The target was a bacterial DUF433 domain-containing protein.

Target sequence: MNDWSSCPAVERDPEKVSGAWVFRGTRVPVSALFENLEDGAQLSDFVNWFPGVTLQQARAVLEHAAHTLEAA

Starting nanobody, numbered sequentially along the chain: QVQLQESGGGLVQAGGSLRLSCTASGRISSSYALGWFRQAPGKDREFVAAIVWASDYTDNAGSVKGRFTISRDNAKNTVYLQMNSLKPEDTAVYYCAAGRVARFFRGGKADYWGQGTQVTVSS

Backbone model:
């Protein structure tokens, strides 16, 4: 189970994107990072297109996801 | 399914202004961009301007930079293209388009297209 509640770079709010996990301080869903990477974008492209999301936050999400997989 | 409806096209004198609107009929994904392409007779469709639905990022083609401004109103599910200092070479059919941000900005690909609105700039 991927528990985003322990990731400091993200938050959820019922008023934001129907309660989806978003990057903290933004309305950008965490899923958008993965969609853009899937489409071949670099992290630098992503933060350029989604101002308000920092490289540090994007890296933190990737690190969290990778750690969750290792904890299997 | 999203449907895009353009409005605001017409005939205008060179140096004049027009504002195009594009209203979406469904929910637009936060990971989408919305924007405008145009096609003049005998030419390929070209990118004009786009805005990311969930951010303040915008991009404009060099040929319209400083003259055209894109904006959005999320509550109305609408994007606007303010076109100032219009030139005869801006004459084209303008199409609203929406697609996943990376595909849109890196590939010029969109999932949804409007039917287009004619803009004619007379000299």
């Amino acid at each position: 189970m991927n528990d985003w509640s322990s990731c400091p770079a993200v938050e959820r709010d019922p008023e934001k994107v129907s309660g989806a996990w978003v990057f903290r301080g933004t309305r950008v869903p965490v899923s958008a990072l993965f969609e853009n990477l899937e489409d071949g974008a670099q992290l630098s492209d992503f933060v350029n297109w989604f101002p308000g999301v920092t490289l540090q936050q994007a890296r933190a999400v990737l690190e969290h996801a990778a750690h969750t997989l290792e904890a299997a | 399914q999203v449907q895009l409806q353009e409005s605001g096209g017409g005939l205008v004198q060179a140096g004049g202004s027009l504002r195009l609107s594009c209203t979406a009929s469904g929910r637009i994904s936060s990971s989408y961009a919305l924007g405008w392409f145009r096609q003049a007779p005998g030419k390929d469709r070209e990118f004009v301007a786009a805005i990311v639905w969930a951010s303040d990022y915008t991009d404009n083609a060099g040929s319209v930079k400083g003259r055209f401004t894109i904006s959005r109103d999320n509550a109305k599910n609408t994007v606007y293209l303010q076109m100032n200092s219009l030139k005869p070479e801006d004459t084209a059919v303008y199409y609203c388009a929406a697609g996943r941000v990376a595909r849109f900005f890196r590939g010029g690909k969109a999932d949804y297209w409007g039917q287009g609105t004619q803009v004619t700039v007379s000299s």

All complexes were modeled, so the structures and binding outcomes are predictions rather than measurements.

The binder mutation S30G, in CDR1, was predicted to boost binding. Ser30 had rested against target Pro29, whereas glycine only grazed Pro29 and Phe50. Elsewhere, binder Ala54 and Ser55 gained contact with target Val28 and Pro51, respectively, and binder Arg100 formed a hydrogen bond to the backbone of target Glu35. Removing the side chain may have let the loops settle more closely. This mutant became the working design.

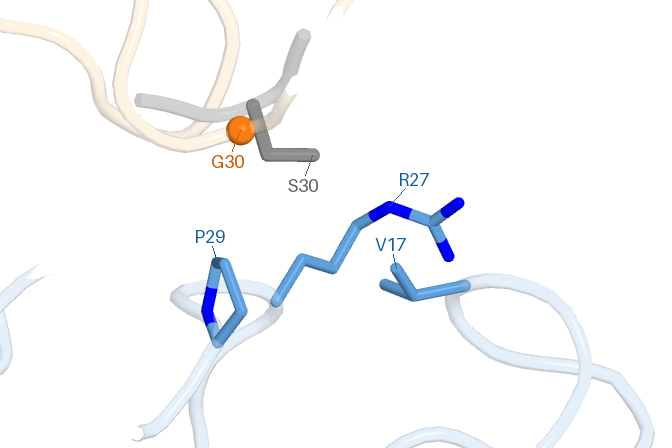
S30G beside target Val17, Arg27 and Pro29, with the old residue in gray, the new one in orange and target residues in blue. Throughout, dashed lines are the polar contacts of just the one model drawn; the discussion ignores those that don't recur across predictions.

Y57N, in CDR2, was computed to be strongly unfavorable relative to the working design. The tyrosine had lain against target Asn48, Trp49 and Pro51, but the shorter asparagine reached only Pro51, and binder Ser55 lost its own contact with that proline. A small amide probably could not replace the broad ring, and Tyr57 was retained.

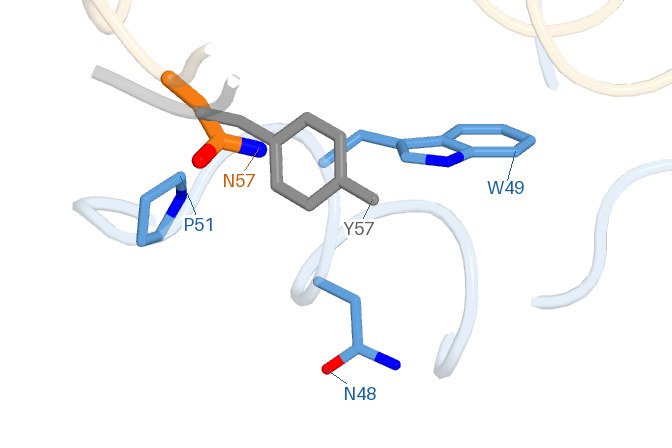
Y57N with target Asn48, Trp49 and Pro51.

S55R, also in CDR2, was expected to hurt binding greatly. Ser55 had hydrogen-bonded to the backbone of target Trp49 while nestling against Phe50 and Pro51. The mutant could not be placed reliably on the target, so its contacts offered no explanation, although arginine may simply have been too long for the site.

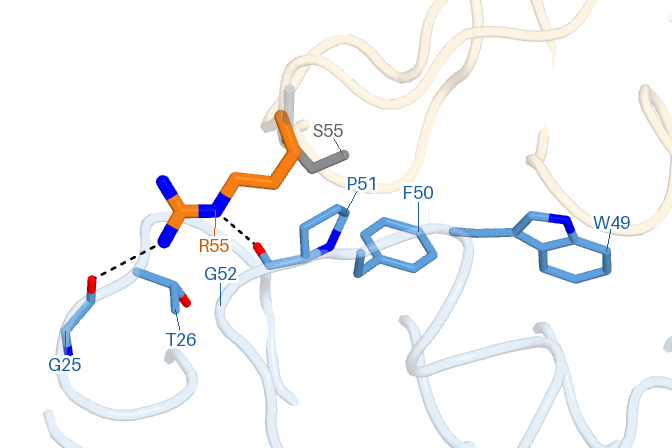
S55R with target Gly25, Thr26, Trp49, Phe50, Pro51 and Gly52.

With S55I, predicted affinity was much lower. Isoleucine still touched target Phe50 and Pro51 and extended to Val28, but it had no hydroxyl to bond with the Trp49 backbone. Neither the added nonpolar contact nor a hydrogen bond from the backbone of binder Ala102 to target Asn36 appeared to compensate, and serine was kept.

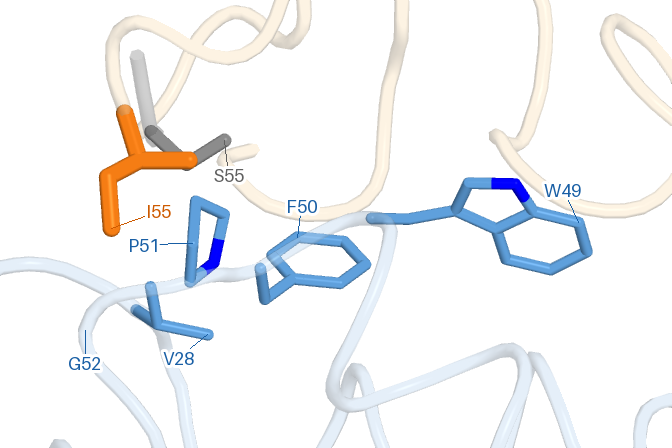
S55I among target Val28, Trp49, Phe50, Pro51 and Gly52.

Y57E, combined with F105W in CDR3, was predicted to diminish binding sharply. Glu57 kept contact with target Pro51 but not Asn48 or Trp49, while Trp105 leaned on target Trp49 as phenylalanine had. Binder Arg100 also lost its salt bridge to target Glu38 and its bond to the Glu35 backbone. The resemblance to Y57N suggested that losing tyrosine mattered, but the effect of F105W was not isolated.

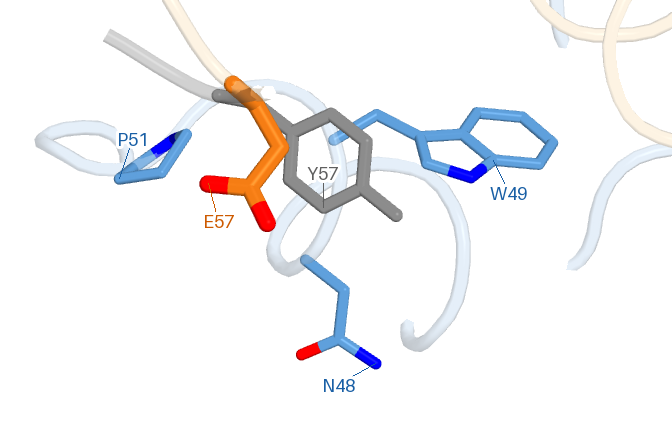
Y57E near target Asn48, Trp49 and Pro51.

The double mutant S31W and Y57L was computed to be highly unfavorable. In CDR1, Ser31 had touched target Ala32 and hydrogen-bonded to Glu35; tryptophan spread across Pro29, Ala32, Glu35 and Phe50 but gave up that bond. Leu57 met only target Trp49, and binder Arg100 and Arg106 lost their respective links to target Glu38 and Gly40. The wider packing at position 31 apparently did not offset these losses.

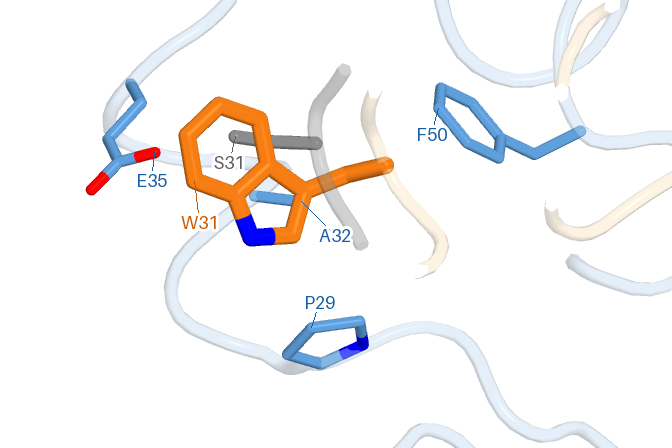
S31W with target Pro29, Ala32, Glu35 and Phe50.

Y57K together with F105L was expected to hurt. Lys57 preserved packing against target Trp49 and Pro51 and hydrogen-bonded to the side chain and backbone of Asn48, while Leu105 stayed against target Trp49. These contacts did not readily explain the decline, although both mutations removed an aromatic ring from beside the target tryptophan.

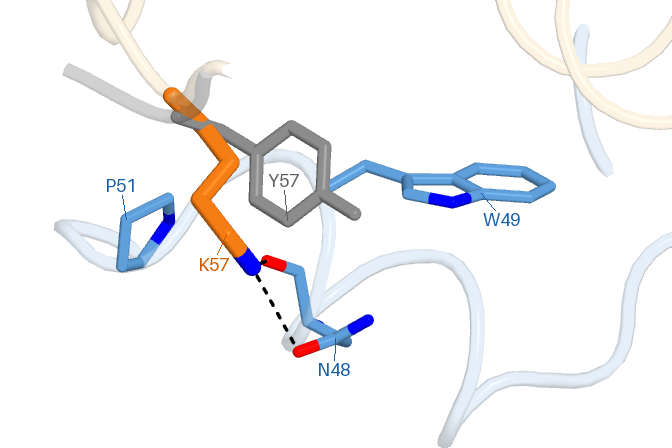
Y57K alongside target Asn48, Trp49 and Pro51.

For Y57V paired with the CDR3 mutation R106K, predicted affinity was far lower. Val57 touched target Trp49 and Pro51 but no longer Asn48. Lys106 remained against target Trp49 and exchanged the arginine's hydrogen bond to the Gly40 backbone for a salt bridge with Asp45. Either mutation could have contributed, and the working design still carried S30G alone.

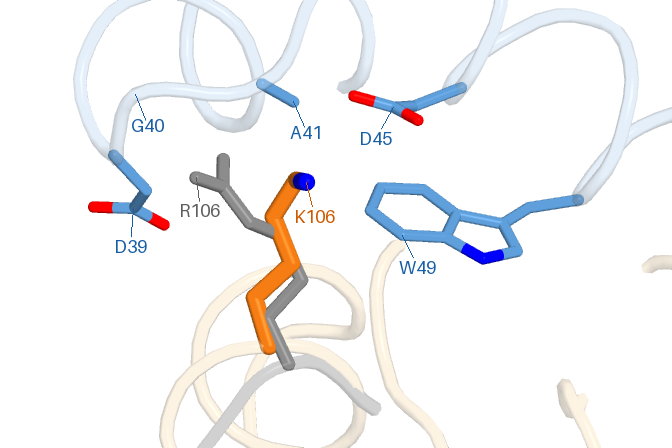
R106K with target Asp39, Gly40, Ala41, Asp45 and Trp49.

S31N and S55T together were computed to be favorable. Asn31 kept the serine's contact with target Ala32 and hydrogen bond to Glu35, and added a bond to Asn36. Thr55 preserved both the hydrogen bond to the backbone of target Trp49 and the packing against Phe50 and Pro51. The amide's longer reach, threonine's extra methyl group or both may have helped. The pair joined S30G in the working design.

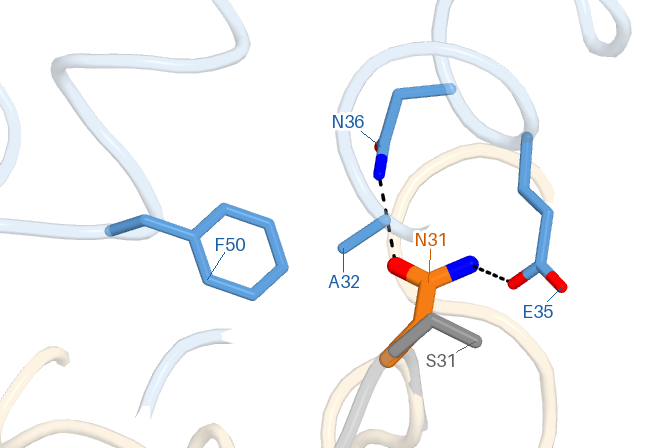
S31N with target Ala32, Glu35, Asn36 and Phe50.

R100H, in CDR3, was predicted to diminish binding relative to this updated design. Arg100 had lain along target Glu35 and formed salt bridges with Glu38 and Asp39, whereas histidine merely brushed Asp39. Being shorter and mostly uncharged at neutral pH, it was probably a poorer partner for this acidic face of the helix.

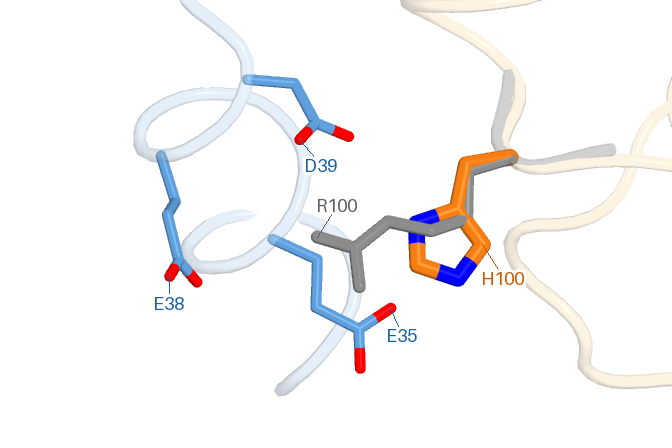
R100H near target Glu35, Glu38 and Asp39.

The CDR3 mutations R100Y and R103K gave a lower predicted affinity. Tyr100 made only glancing contact with target Glu35 and Asp39 in place of the arginine's salt bridges. Lys103 still touched target Asp39 but, despite its positive charge, did not reproduce the salt bridge of Arg103. Reduced charge pairing was the likely cause, and both arginines were retained.

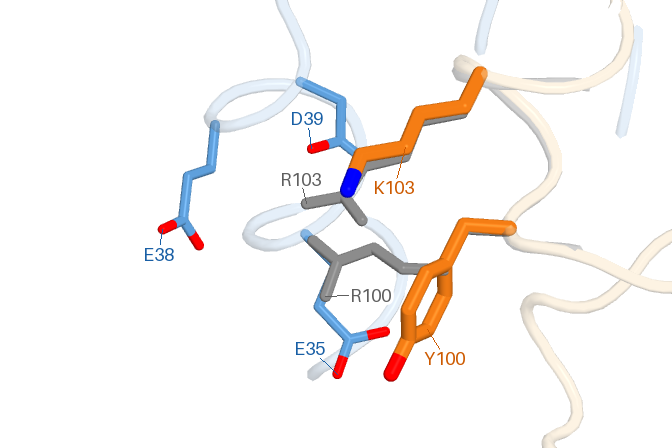
R100Y and R103K with target Glu35, Glu38 and Asp39.

Y57T with F105R was expected to hurt binding severely. Thr57 hydrogen-bonded to the backbone of target Trp49 but lost the tyrosine's packing against Asn48, Trp49 and Pro51. Arg105 took over the phenylalanine's contact with target Trp49, while binder Arg106 ceased to touch that residue. The new bond seemed a poor exchange for the lost coverage.

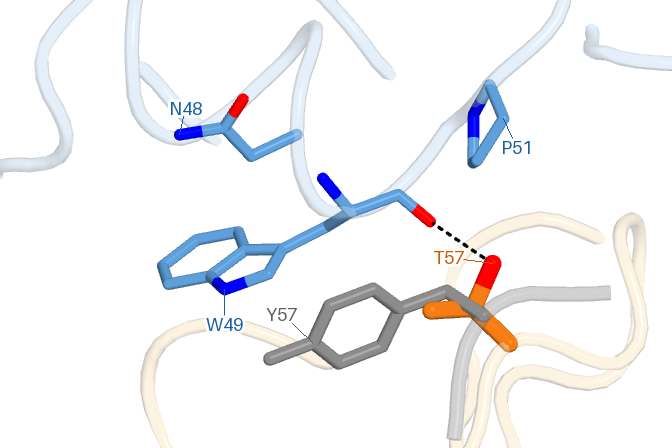
Y57T beside target Asn48, Trp49 and Pro51.

T55F, combined with V101W in CDR3, was computed to be very unfavorable. Thr55 had bonded to the backbone of target Trp49, and Val101 had sat against target Trp49 and Phe50. No dependable arrangement of the mutant complex emerged, so crowding by the larger rings was plausible but could not be checked against contacts.

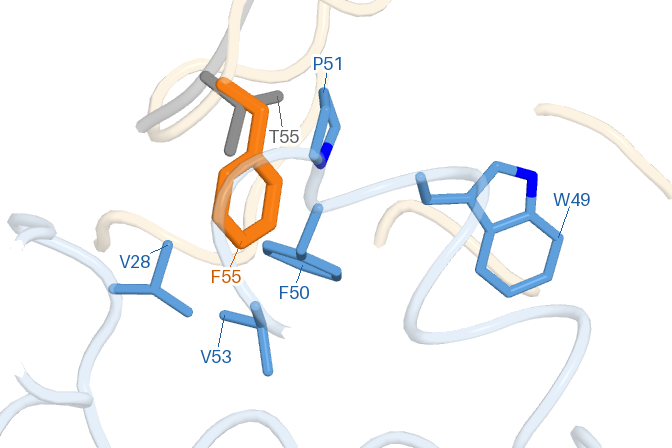
T55F, with the mutant laid onto the working design's pose, among target Val28, Trp49, Phe50, Pro51 and Val53.

With R100S, predicted affinity was lower. Serine made a hydrogen bond to target Asp39 but lost the arginine's contact with Glu35 and its salt bridges to Glu38 and Asp39. Binder Arg103 also lost its salt bridge to target Asp39. A neutral hydroxyl appeared insufficient where positive charge had complemented the helix.

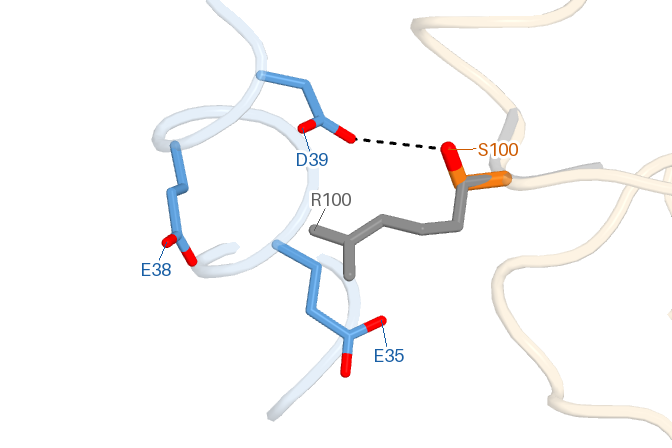
R100S alongside target Glu35, Glu38 and Asp39.

Y57I was predicted to diminish binding. Isoleucine maintained the contacts with target Trp49 and Pro51 but did not reach Asn48. The penalty was milder than that of Y57N, possibly because Trp49 remained covered, although the two mutations were made in different working designs.

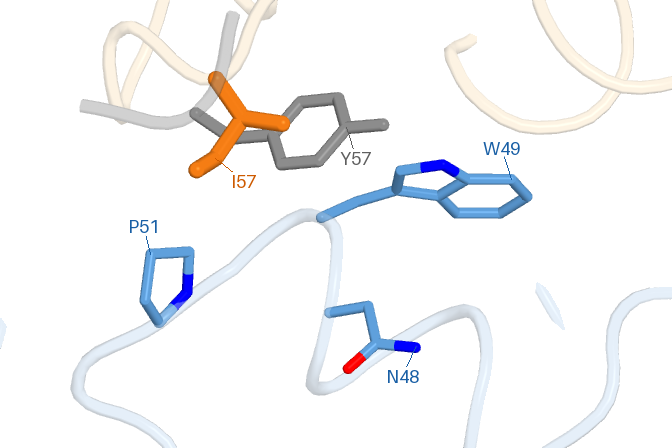
Y57I with target Asn48, Trp49 and Pro51.

N31D and T55Y together were expected to hurt greatly. Asp31 touched target Ala32 and Phe50, but lost the hydrogen bonds to Glu35 and Asn36 and placed a negative charge near Glu35. Tyr55 bonded to the backbones of target Arg27 and Val28 instead of Trp49, and left Pro51. Binder Arg106 gained a salt bridge to target Asp45, while binder Arg100 lost its bridge to target Glu38. Repulsion and the rearranged CDR2 contacts may both have contributed.

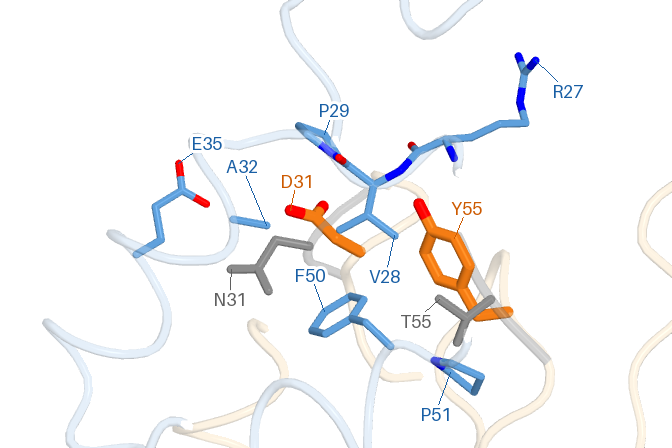
T55Y and N31D with target Arg27, Val28, Pro29, Ala32, Glu35, Phe50 and Pro51.

V52I in CDR2, paired with R103M, was computed to be unfavorable. Ile52 added target Trp49 to the valine's contact with Phe50, while Met103 touched target Asp39 without the former salt bridge. Binder Tyr57 also parted from target Pro51, and binder Arg100 from target Glu35 and Glu38. These losses may have outweighed the extra packing, though neither mutation was tested alone.

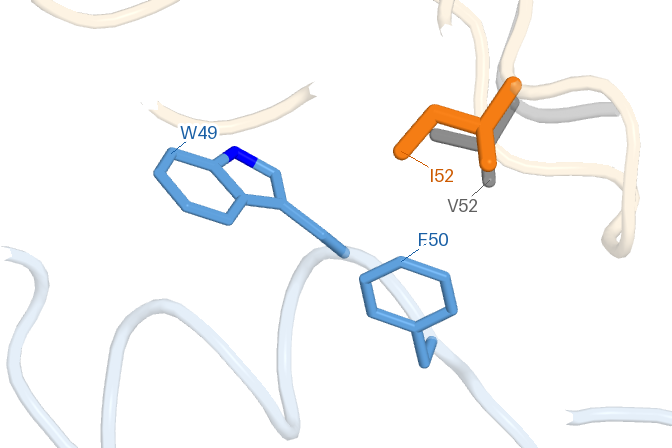
V52I beside target Trp49 and Phe50.

R100I was predicted to diminish binding markedly. Isoleucine only skimmed target Asn36 and Asp39, without the arginine's salt bridges. Binder Asn31 lost its hydrogen bond to target Asn36, although the backbone of binder Ala102 gained one, and binder Tyr57 lost contact with target Pro51. This spread of disruption to other loops might explain why isoleucine cost more than histidine or serine.

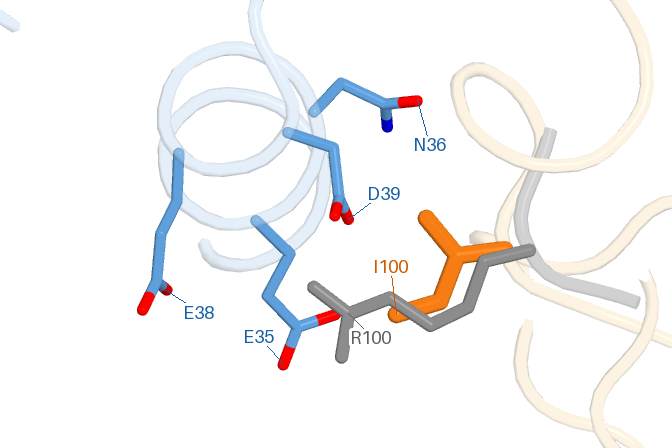
R100I with target Glu35, Asn36, Glu38 and Asp39.

The best design overall carried S30G, S31N and S55T. Its predicted affinity was much higher than that of the starting nanobody, and its interface was modeled with confidence.

Final sequence: QVQLQESGGGLVQAGGSLRLSCTASGRISGNYALGWFRQAPGKDREFVAAIVWATDYTDNAGSVKGRFTISRDNAKNTVYLQMNSLKPEDTAVYYCAAGRVARFFRGGKADYWGQGTQVTVSS

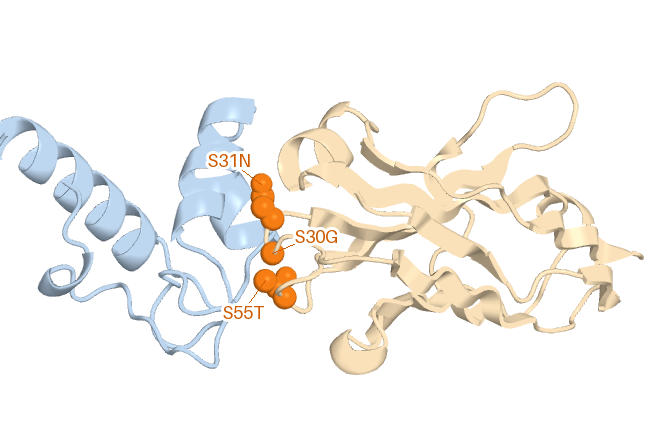
The final complex, with the target in pale blue, the binder in pale orange and the side chains that differ from the start as orange spheres.

Taken together, the predictions favored a binder that covered the target's Trp49, Phe50 and Pro51 while bringing positive charge to its acidic helix. Binder Val52, Thr55, Tyr57, Val101, Ala102, Phe105 and Arg106 surrounded the nonpolar patch, with Ala54 against target Val28. Tyrosine was preferred at position 57, where it spanned target Asn48, Trp49 and Pro51, and position 55 suited a small hydroxyl side chain able to bond with the target backbone. Binder positions 52, 101, 103, 105 and 106 were changed only in pairs, so their individual preferences were less certain.

Along the helix, the predictions favored arginine at binder position 100, facing target Glu38 and Asp39, and probably at 103, facing Asp39. In CDR1 they favored glycine at 30 and a neutral hydrogen-bonding residue at 31, with asparagine preferred in combination with Thr55. They argued against replacing Tyr57, removing the charge at 100, putting a bulky or purely nonpolar side chain at 55 and, more tentatively, placing an acidic residue beside target Glu35.